# Tuning a minibinder against a GAF domain-containing protein

The target is a GAF domain-containing protein from Desulfovibrionaceae, possibly just one domain of it. The site is mostly helical, with hydrophobic side chains bordered by charged and polar ones.

Target sequence: MSEKRKATTSRKELEDRIRTLEEQARLTLDILEMASSLGDFQPSINKLHEPDQILAETGKRIARFVSFHATAFYLVDEQSNDFILRMCEPSVHQEVIRREVTHLIDSGIFAMAIRENRPITVYSQDGNHRLVLHVLATSSRVRGMFVGLTTRAERSISSTLLALLSIVLKNCANAIESFELYQFFYKNRGN

Starting binder, 90 residues: SVTLREVIMSMTPEEIESLSPAAQAVVRELRRNPDEYEDLFDDFDKTKDPLAFFGELAFVAEDNGIEISAEELLKLVAEIVKLFAEENAQ

In silico complex, binder last:
């Protein structure tokens, strides 16, 4: 900025111009952030996040375009091969989600959702809610499961929004795998 | 300061025709009855949140029987936000 080159230019005109440029820059960054969240071209950033931080950020991103009554993330424990609840927002819905997920595992619906690798919608046992399931998987393995809870009275999530959800969750799975690989290398290096 | 409504209403035929047919249909619906979408425009003018805008446009498409992919809708959102930023830079 050459603010002193033209002393006749009013301070108000320069301030207005700066504010306009700052808003344009902010909007451009929002577009780039949105595109990055769909394509995920920043693997070095993913290496810096702990799994629970990755899940929290994923949940915040989802909430910007889909309104779930509650969301939960399960991760696979590599030793037991069990799905372990890692996050539920709001936490008050944790017990309802645990109960429904236990039923879905026991009935084979979790296994079906893993095979489908796309959003799967099922009704809750009492029929008053829908659960949206989506595996957290990379090309190499299953890392977990997303569970979104909606009421049956609410409008169904559009197929377009479910497609965006799937993209975001695939990026989430890749980020978790990147962290696990990073941690594995650092543990072995320290030995 | 130019509003999102003004940006959409001032899109040229050339800008609209550069979009996919589904994205064109969404733009035409917003332009046909902009008063119906006042809350959608106001929400963006306040928040400037492209992901929230994406979510609202997905429902506009569904309500009007417009089959649009996530990729098509993302490109539409990106174009509209780009035009919005350009108009507010002048």
């Amino acid at each position: 900025m050459s603010e002193k080159r033209k002393a006749t230019t009013s301070r108000k005109e320069l301030e207005d111009r700066i504010r306009t440029l700052e808003e344009q820059a902010r909007l451009t960054l929002d577009i780039l952030e949105m595109a990055s969240s769909l394509g995920d071209f920043q693997p070095s950033i993913n290496k810096l996040h702990e799994p629970d931080q990755i899940l929290a950020e994923t949940g915040k991103r989802i909430a910007r375009f889909v309104s779930f009554h509650a969301t939960a993330f399960y991760l696979v424990d590599e030793q037991s091969n069990d799905f372990i609840l890692r996050m539920c927002e709001p936490s008050v819905h944790q017990e309802v989600i645990r109960r429904e997920v236990t039923h879905l595992i026991d009935s084979g619906i979790f296994a079906m959702a893993i095979r489908e690798n796309r959003p799967i919608t099922v009704y809750s046992q009492d029929g008053n809610h829908r659960l949206v399931l989506h595996v957290l998987a990379t090309s190499s393995r299953v890392r977990g499961m997303f569970v979104g809870l909606t009421t049956r009275a609410e409008r169904s999530i559009s197929s377009t929004l479910l497609a965006l959800l799937s993209i975001v969750l695939k990026n989430c799975a890749n980020a978790i795998e990147s962290f696990e690989l990073y941690q594995f290398f650092y543990k072995n290096r320290g030995n | 300061s130019v509003t999102l409504r003004e940006v959409i209403m001032s899109m040229t035929p050339e800008e609209i025709e550069s979009l996919s047919p589904a994205a064109q249909a969404v733009v035409r619906e917003l332009r046909r009855n902009p008063d119906e979408y006042e809350d959608l425009f106001d929400d963006f003018d306040k928040t400037k949140d492209p992901l929230a805008f994406f979510g609202e446009l997905a429902f506009v498409a569904e309500d009007n029987g417009i089959e649009i992919s996530a990729e098509e809708l993302l490109k539409l959102v990106a174009e509209i936000v780009k035009l919005f930023a350009e108009e507010n830079a002048q």

All structures and outcomes here are computed predictions, untested at the bench. Each variant is built on, and compared with, the incumbent, the best design so far. Replaced residues always belong to the binder, and their partners to the target.

## Val81Leu

Val81, on binder helix 6, rests against the target's Leu27 and Ile31. Does Val81Leu leave binding intact?

No, predicted binding is badly impaired, and no reliable complex emerges. Leucine is also hydrophobic, but its longer side chain may not fit here.

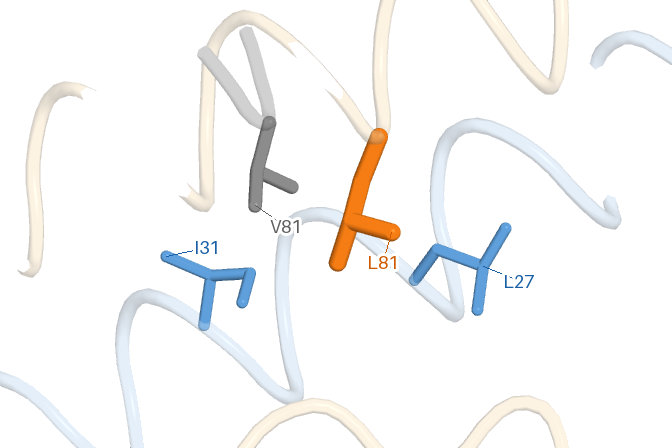
Val81Leu beside target Leu27 and Ile31, with the old side chain gray, the new one orange and target residues blue. Dashes in these pictures mark polar contacts in a single prediction; the description keeps to bonds found in a majority of the models.

## Leu51Ile + Ala58Glu + Glu62Val + Ile68Leu

On helix 5, Leu51 touches target Met34 and Arg64, Ala58 touches Leu161, and Glu62 touches Ser158. The loop residue Ile68 hydrogen-bonds through its backbone to Thr160. What happens to affinity when all four are replaced?

Predicted affinity falls steeply, and the binder's placement becomes uncertain. A charge beside Leu161 could be costly, but no replacement can be singled out.

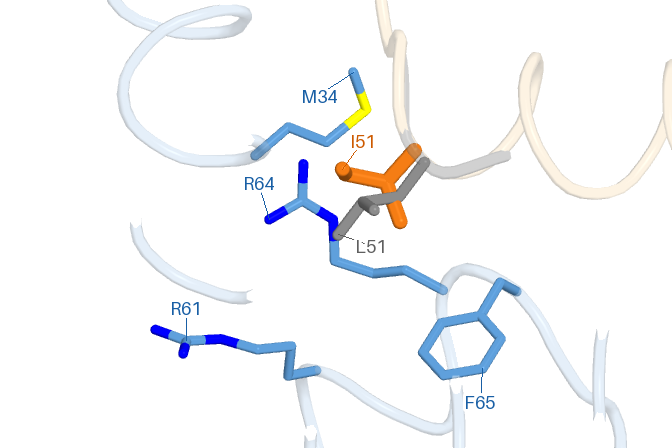
Leu51Ile, overlaid on the earlier pose, near target Met34, Arg61, Arg64 and Phe65.

## Thr47Arg + Asp49Ser + Asp63Glu + Lys82Leu

Asp49 and Asp63 form salt bridges with target Arg64 and Arg155, respectively, while Thr47 grazes Arg26 and Lys82 grazes Ile31. Would you expect these replacements to push affinity up or down?

Far down, the prediction says, with no dependable binding geometry. Serine cannot keep the salt bridge to Arg64, which may contribute to the loss.

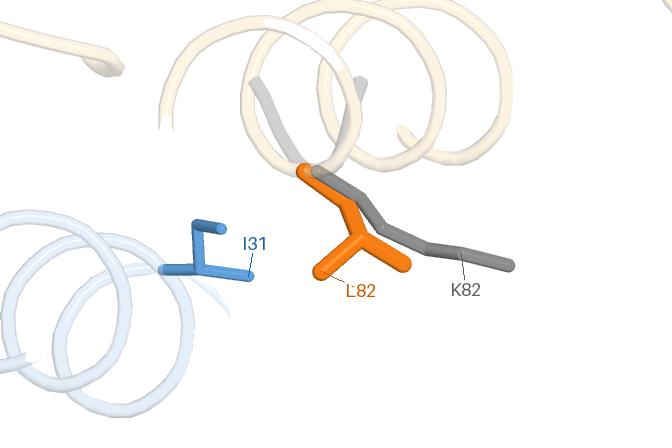
Lys82Leu, overlaid on the earlier pose, beside target Ile31.

## Ala70Val

Ala70, on helix 6, only brushes target Thr160, Ala163 and Leu164. Does binding survive Ala70Val?

Yes, and it is predicted to improve greatly, making this variant the incumbent. Valine packs against those residues and reaches Leu38 and Ile167, probably filling hydrophobic space that alanine leaves empty. Elsewhere, binder Pro50 gains contact with target Ile31, and binder Leu73 leaves Thr160.

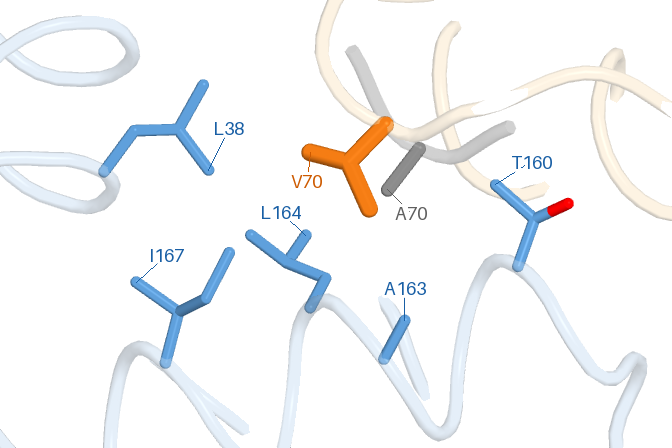
Ala70Val among target Leu38, Thr160, Ala163, Leu164 and Ile167.

## Leu51Phe + Ala52Val + Glu62Ala + Ala85Val

Leu51 now lies against target Met34, Arg64 and Phe65, and Ala52 skims Arg64. Glu62 meets Ser158, and Ala85 meets Gln24. How does affinity respond to these four replacements?

Computed affinity drops sharply, and the variant finds no convincing position on the target. Three side chains grow, so crowding is possible, but the cause is unresolved.

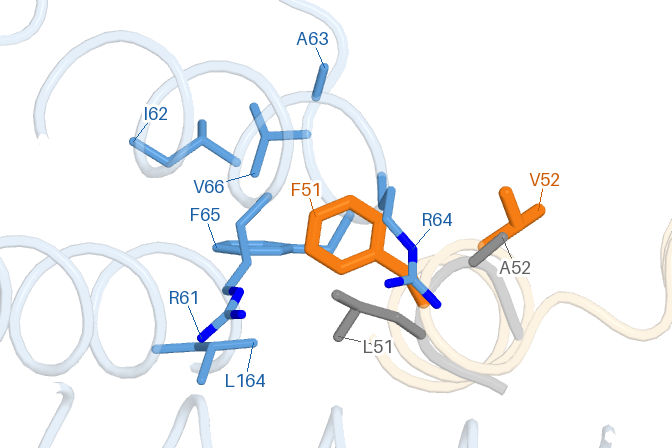
Leu51Phe + Ala52Val, overlaid on the earlier pose, near target Arg61, Arg64, Phe65 and Leu164.

## Phe59Asn

Phe59, on helix 5, contacts target Arg155, Ile157 and Leu161. In your view, does Phe59Asn move affinity up or down?

Up, according to the prediction, and the variant takes over as incumbent. Asparagine keeps only the Arg155 contact. A small polar group may suit this charged neighbour better than a ring does, though the contacts alone don't explain the gain.

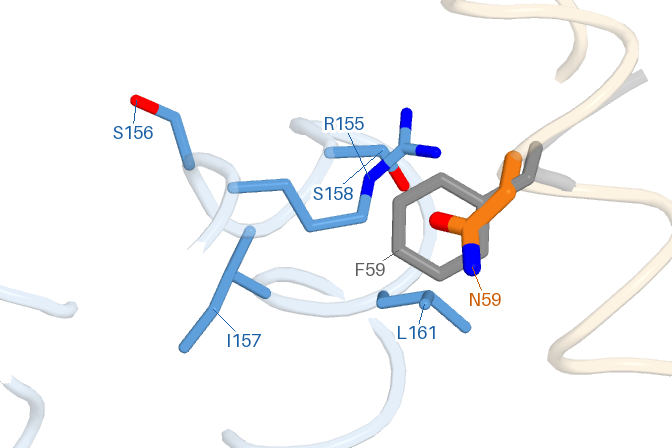
Phe59Asn near target Arg155, Ile157 and Leu161.

## Lys48Tyr + Gly55Leu + Ile68Asn + Ala89Tyr

Lys48 sits against target Glu23, and Gly55 lies just within reach of Phe65 and Leu161. Ile68 makes its backbone bond to Thr160, and Ala89 touches Gln24. Is binding preserved through these replacements?

No, modelled binding suffers heavily, and no trustworthy complex forms. Leucine may lack room where glycine sat, and tyrosine removes a positive charge beside Glu23, but neither is tested alone.

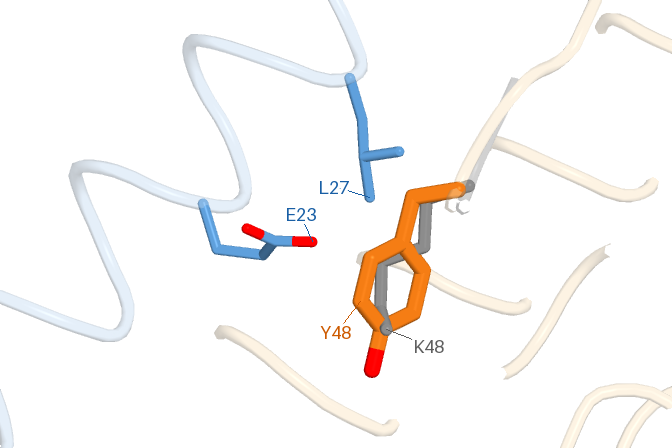
Lys48Tyr, overlaid on the earlier pose, beside target Glu23 and Leu27.

## Pro50Leu + Ala52Glu + Glu62Gln + Val70Ala

Pro50 touches target Asp30 and Met34, Ala52 skims Arg64, and Glu62 meets Ser158. Val70 nestles among Leu38, Thr160, Ala163 and Leu164. What becomes of affinity with these replacements?

Predicted affinity falls a long way. Leu50 touches Asp30 and Ile31, Glu52 makes a backbone hydrogen bond with Arg64, and Gln62 hydrogen-bonds to Ser156, but Ala70 hardly reaches the target. Undoing Ala70Val is a likely contributor, given its earlier effect alone.

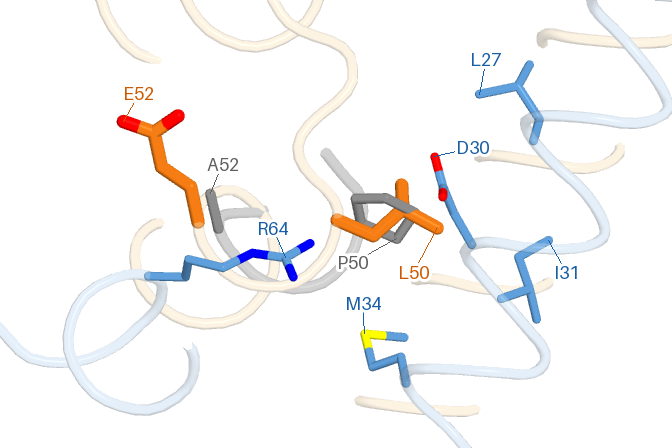
Pro50Leu + Ala52Glu near target Leu27, Asp30, Ile31, Met34 and Arg64.

## Leu51Trp + Ala52Gln + Glu62Asp + Leu74Ile

Leu51 contacts target Met34, Arg64 and Phe65, while Ala52 skims Arg64 and Glu62 meets Ser158. Leu74, on helix 6, covers Met34, Ala35 and Leu38. Which way would you say these replacements push affinity?

Up, in the prediction, and all four pass into the new incumbent. Trp51 keeps leucine's partners and adds Asp30, Glu33, Arg61 and Leu164. Gln52 bonds backbone to backbone with Arg64, Asp62 adds a salt bridge to Arg155, and Ile74 loses Ala35. Nearby, binder Pro50 trades Met34 for Leu27, binder Glu71 reaches Leu38, and binder Asp49 approaches the like-charged Asp30. The broad indole ring and the new charge pair are plausible sources of the gain, but their shares are unknown.

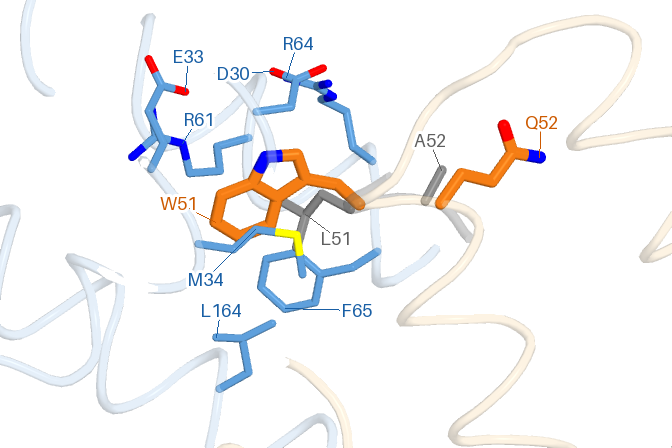
Leu51Trp + Ala52Gln among target Asp30, Glu33, Met34, Arg61, Arg64, Phe65 and Leu164.

## Asn88Arg

Asn88, near the end of helix 6, scarcely touches target Thr20. Does Asn88Arg leave binding intact?

Yes, predicted binding is essentially untouched, and the incumbent stays. Arginine forms a salt bridge with Glu23, but at the interface's edge, water may compete away the benefit.

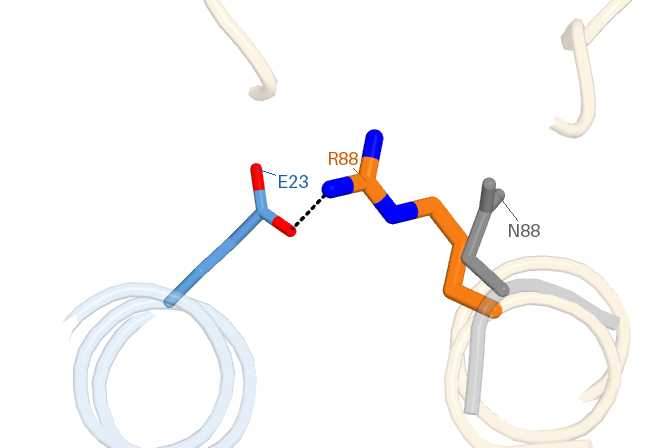
Asn88Arg beside target Glu23.

## Asp49Tyr

Asp49, in the loop before helix 5, pairs with target Arg64 but also sits near the negative Asp30. What happens to affinity when Asp49Tyr is introduced?

Computed affinity plunges. Tyrosine only grazes both residues, binder Trp51 loses Glu33 and Arg61, and binder Gln52 loses its bond to Arg64. The salt bridge seems to steady this region, outweighing any repulsion from Asp30.

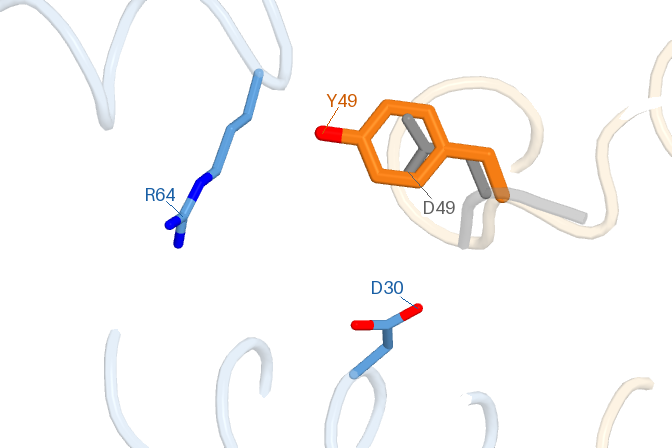
Asp49Tyr near target Asp30 and Arg64.

## Ser18Thr

Ser18, on helix 2, has no lasting contact with the target. Do you think Ser18Thr sends affinity up or down?

Neither direction, the prediction suggests, so serine stays. Threonine makes no lasting contact either, which probably explains the indifference.

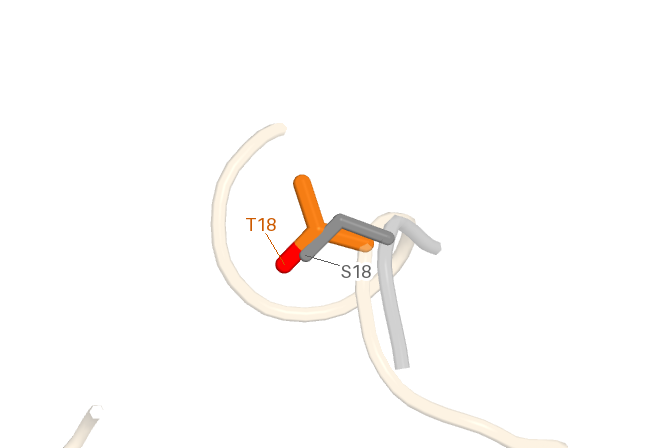
Ser18Thr, with no target residue close enough to draw.

## Ala85Ile

Ala85, on helix 6, hydrogen-bonds through its backbone to target Gln24. Does binding withstand Ala85Ile?

Yes, modelled binding is about the same, and alanine is kept. Isoleucine packs against Gln24 and Leu27 in place of the hydrogen bond, perhaps an even trade.

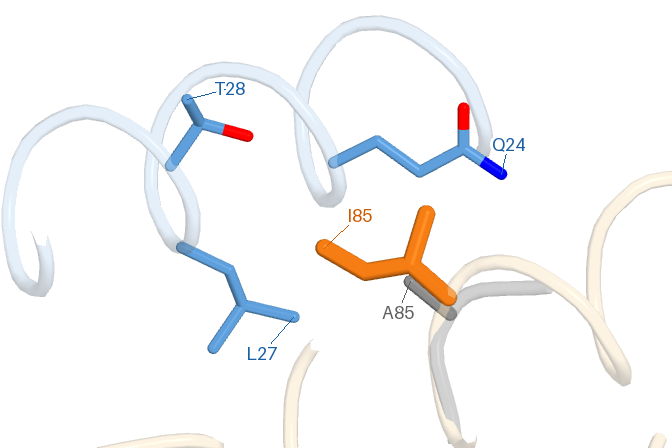
Ala85Ile near target Gln24, Leu27 and Thr28.

## Ile74Leu

Ile74 rests on target Met34 and Leu38. What does Ile74Leu, a return to the starting residue, do to affinity?

Predicted affinity holds steady, and isoleucine remains. Leucine regains Ala35 and binder Val70 regains Leu38, while binder Glu71 and Ala78 lose Leu38 and Ile31, respectively. Either side chain seems to serve, so the earlier four-part gain probably arose from the other replacements.

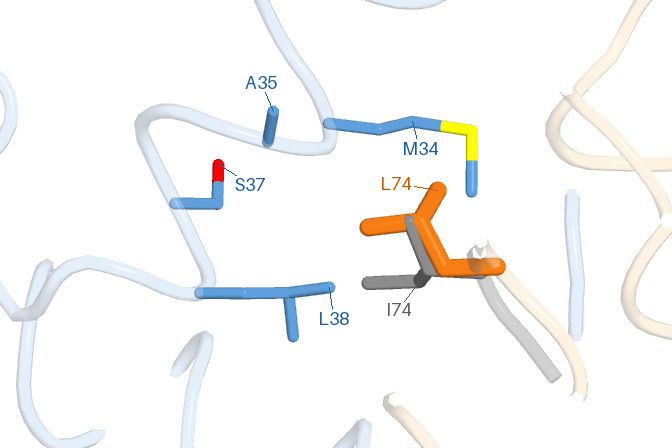
Ile74Leu near target Met34, Ala35, Ser37 and Leu38.

## Thr47Val + Trp51Glu + Ala58Thr + Val81Arg

Thr47 grazes target Arg26, and Trp51 spreads across the patch around Met34, Arg64 and Phe65. Ala58 touches Leu161, and Val81 touches Leu27 and Ile31. Would you bet on these replacements raising or lowering affinity?

Lowering it greatly, by prediction, with no credible bound arrangement. Charges at 51 and 81 would face hydrophobic surface, a likely but unisolated cause.

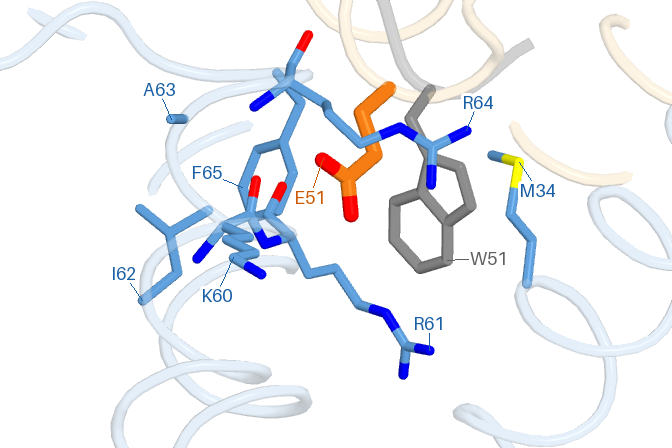
Trp51Glu, overlaid on the earlier pose, near target Met34, Arg61, Arg64 and Phe65.

## What the target wants

The best design carries Leu51Trp + Ala52Gln + Phe59Asn + Glu62Asp + Ala70Val + Leu74Ile. It is predicted to bind far better than the start, with a confidently modelled interface.

Final binder: SVTLREVIMSMTPEEIESLSPAAQAVVRELRRNPDEYEDLFDDFDKTKDPWQFFGELANVADDNGIEISVEELIKLVAEIVKLFAEENAQ

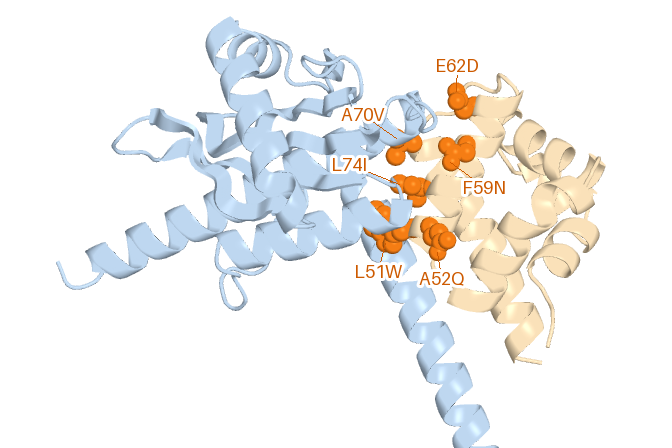
The final complex, with the target pale blue, the binder pale orange and side chains that differ from the start as orange spheres.

The predictions favor closely fitted hydrophobic side chains on binder helices 5 and 6. Valine at 70 gives the clearest gain, against target Thr160, Ala163, Leu164 and Ile167. Valine suits 81, against Leu27 and Ile31, and either isoleucine or leucine suits 74, against Met34 and Leu38. Trp51, though never tested alone, spans the patch around Met34 and Phe65, while binder Phe54, never varied, covers Leu161 and Leu164.

Around this core, the predictions favor polar partners for the target's arginines: binder Asp49 for Arg64, and Asn59, Asp62 and Asp63 for Arg155. Of these, only positions 49 and 59 are tested singly.

They argue against leucine at 81, alanine at 70, tyrosine at 49 and, less certainly, charges facing the hydrophobic core. Extra contacts from positions 85 and 88, at the rim, bring no clear predicted benefit.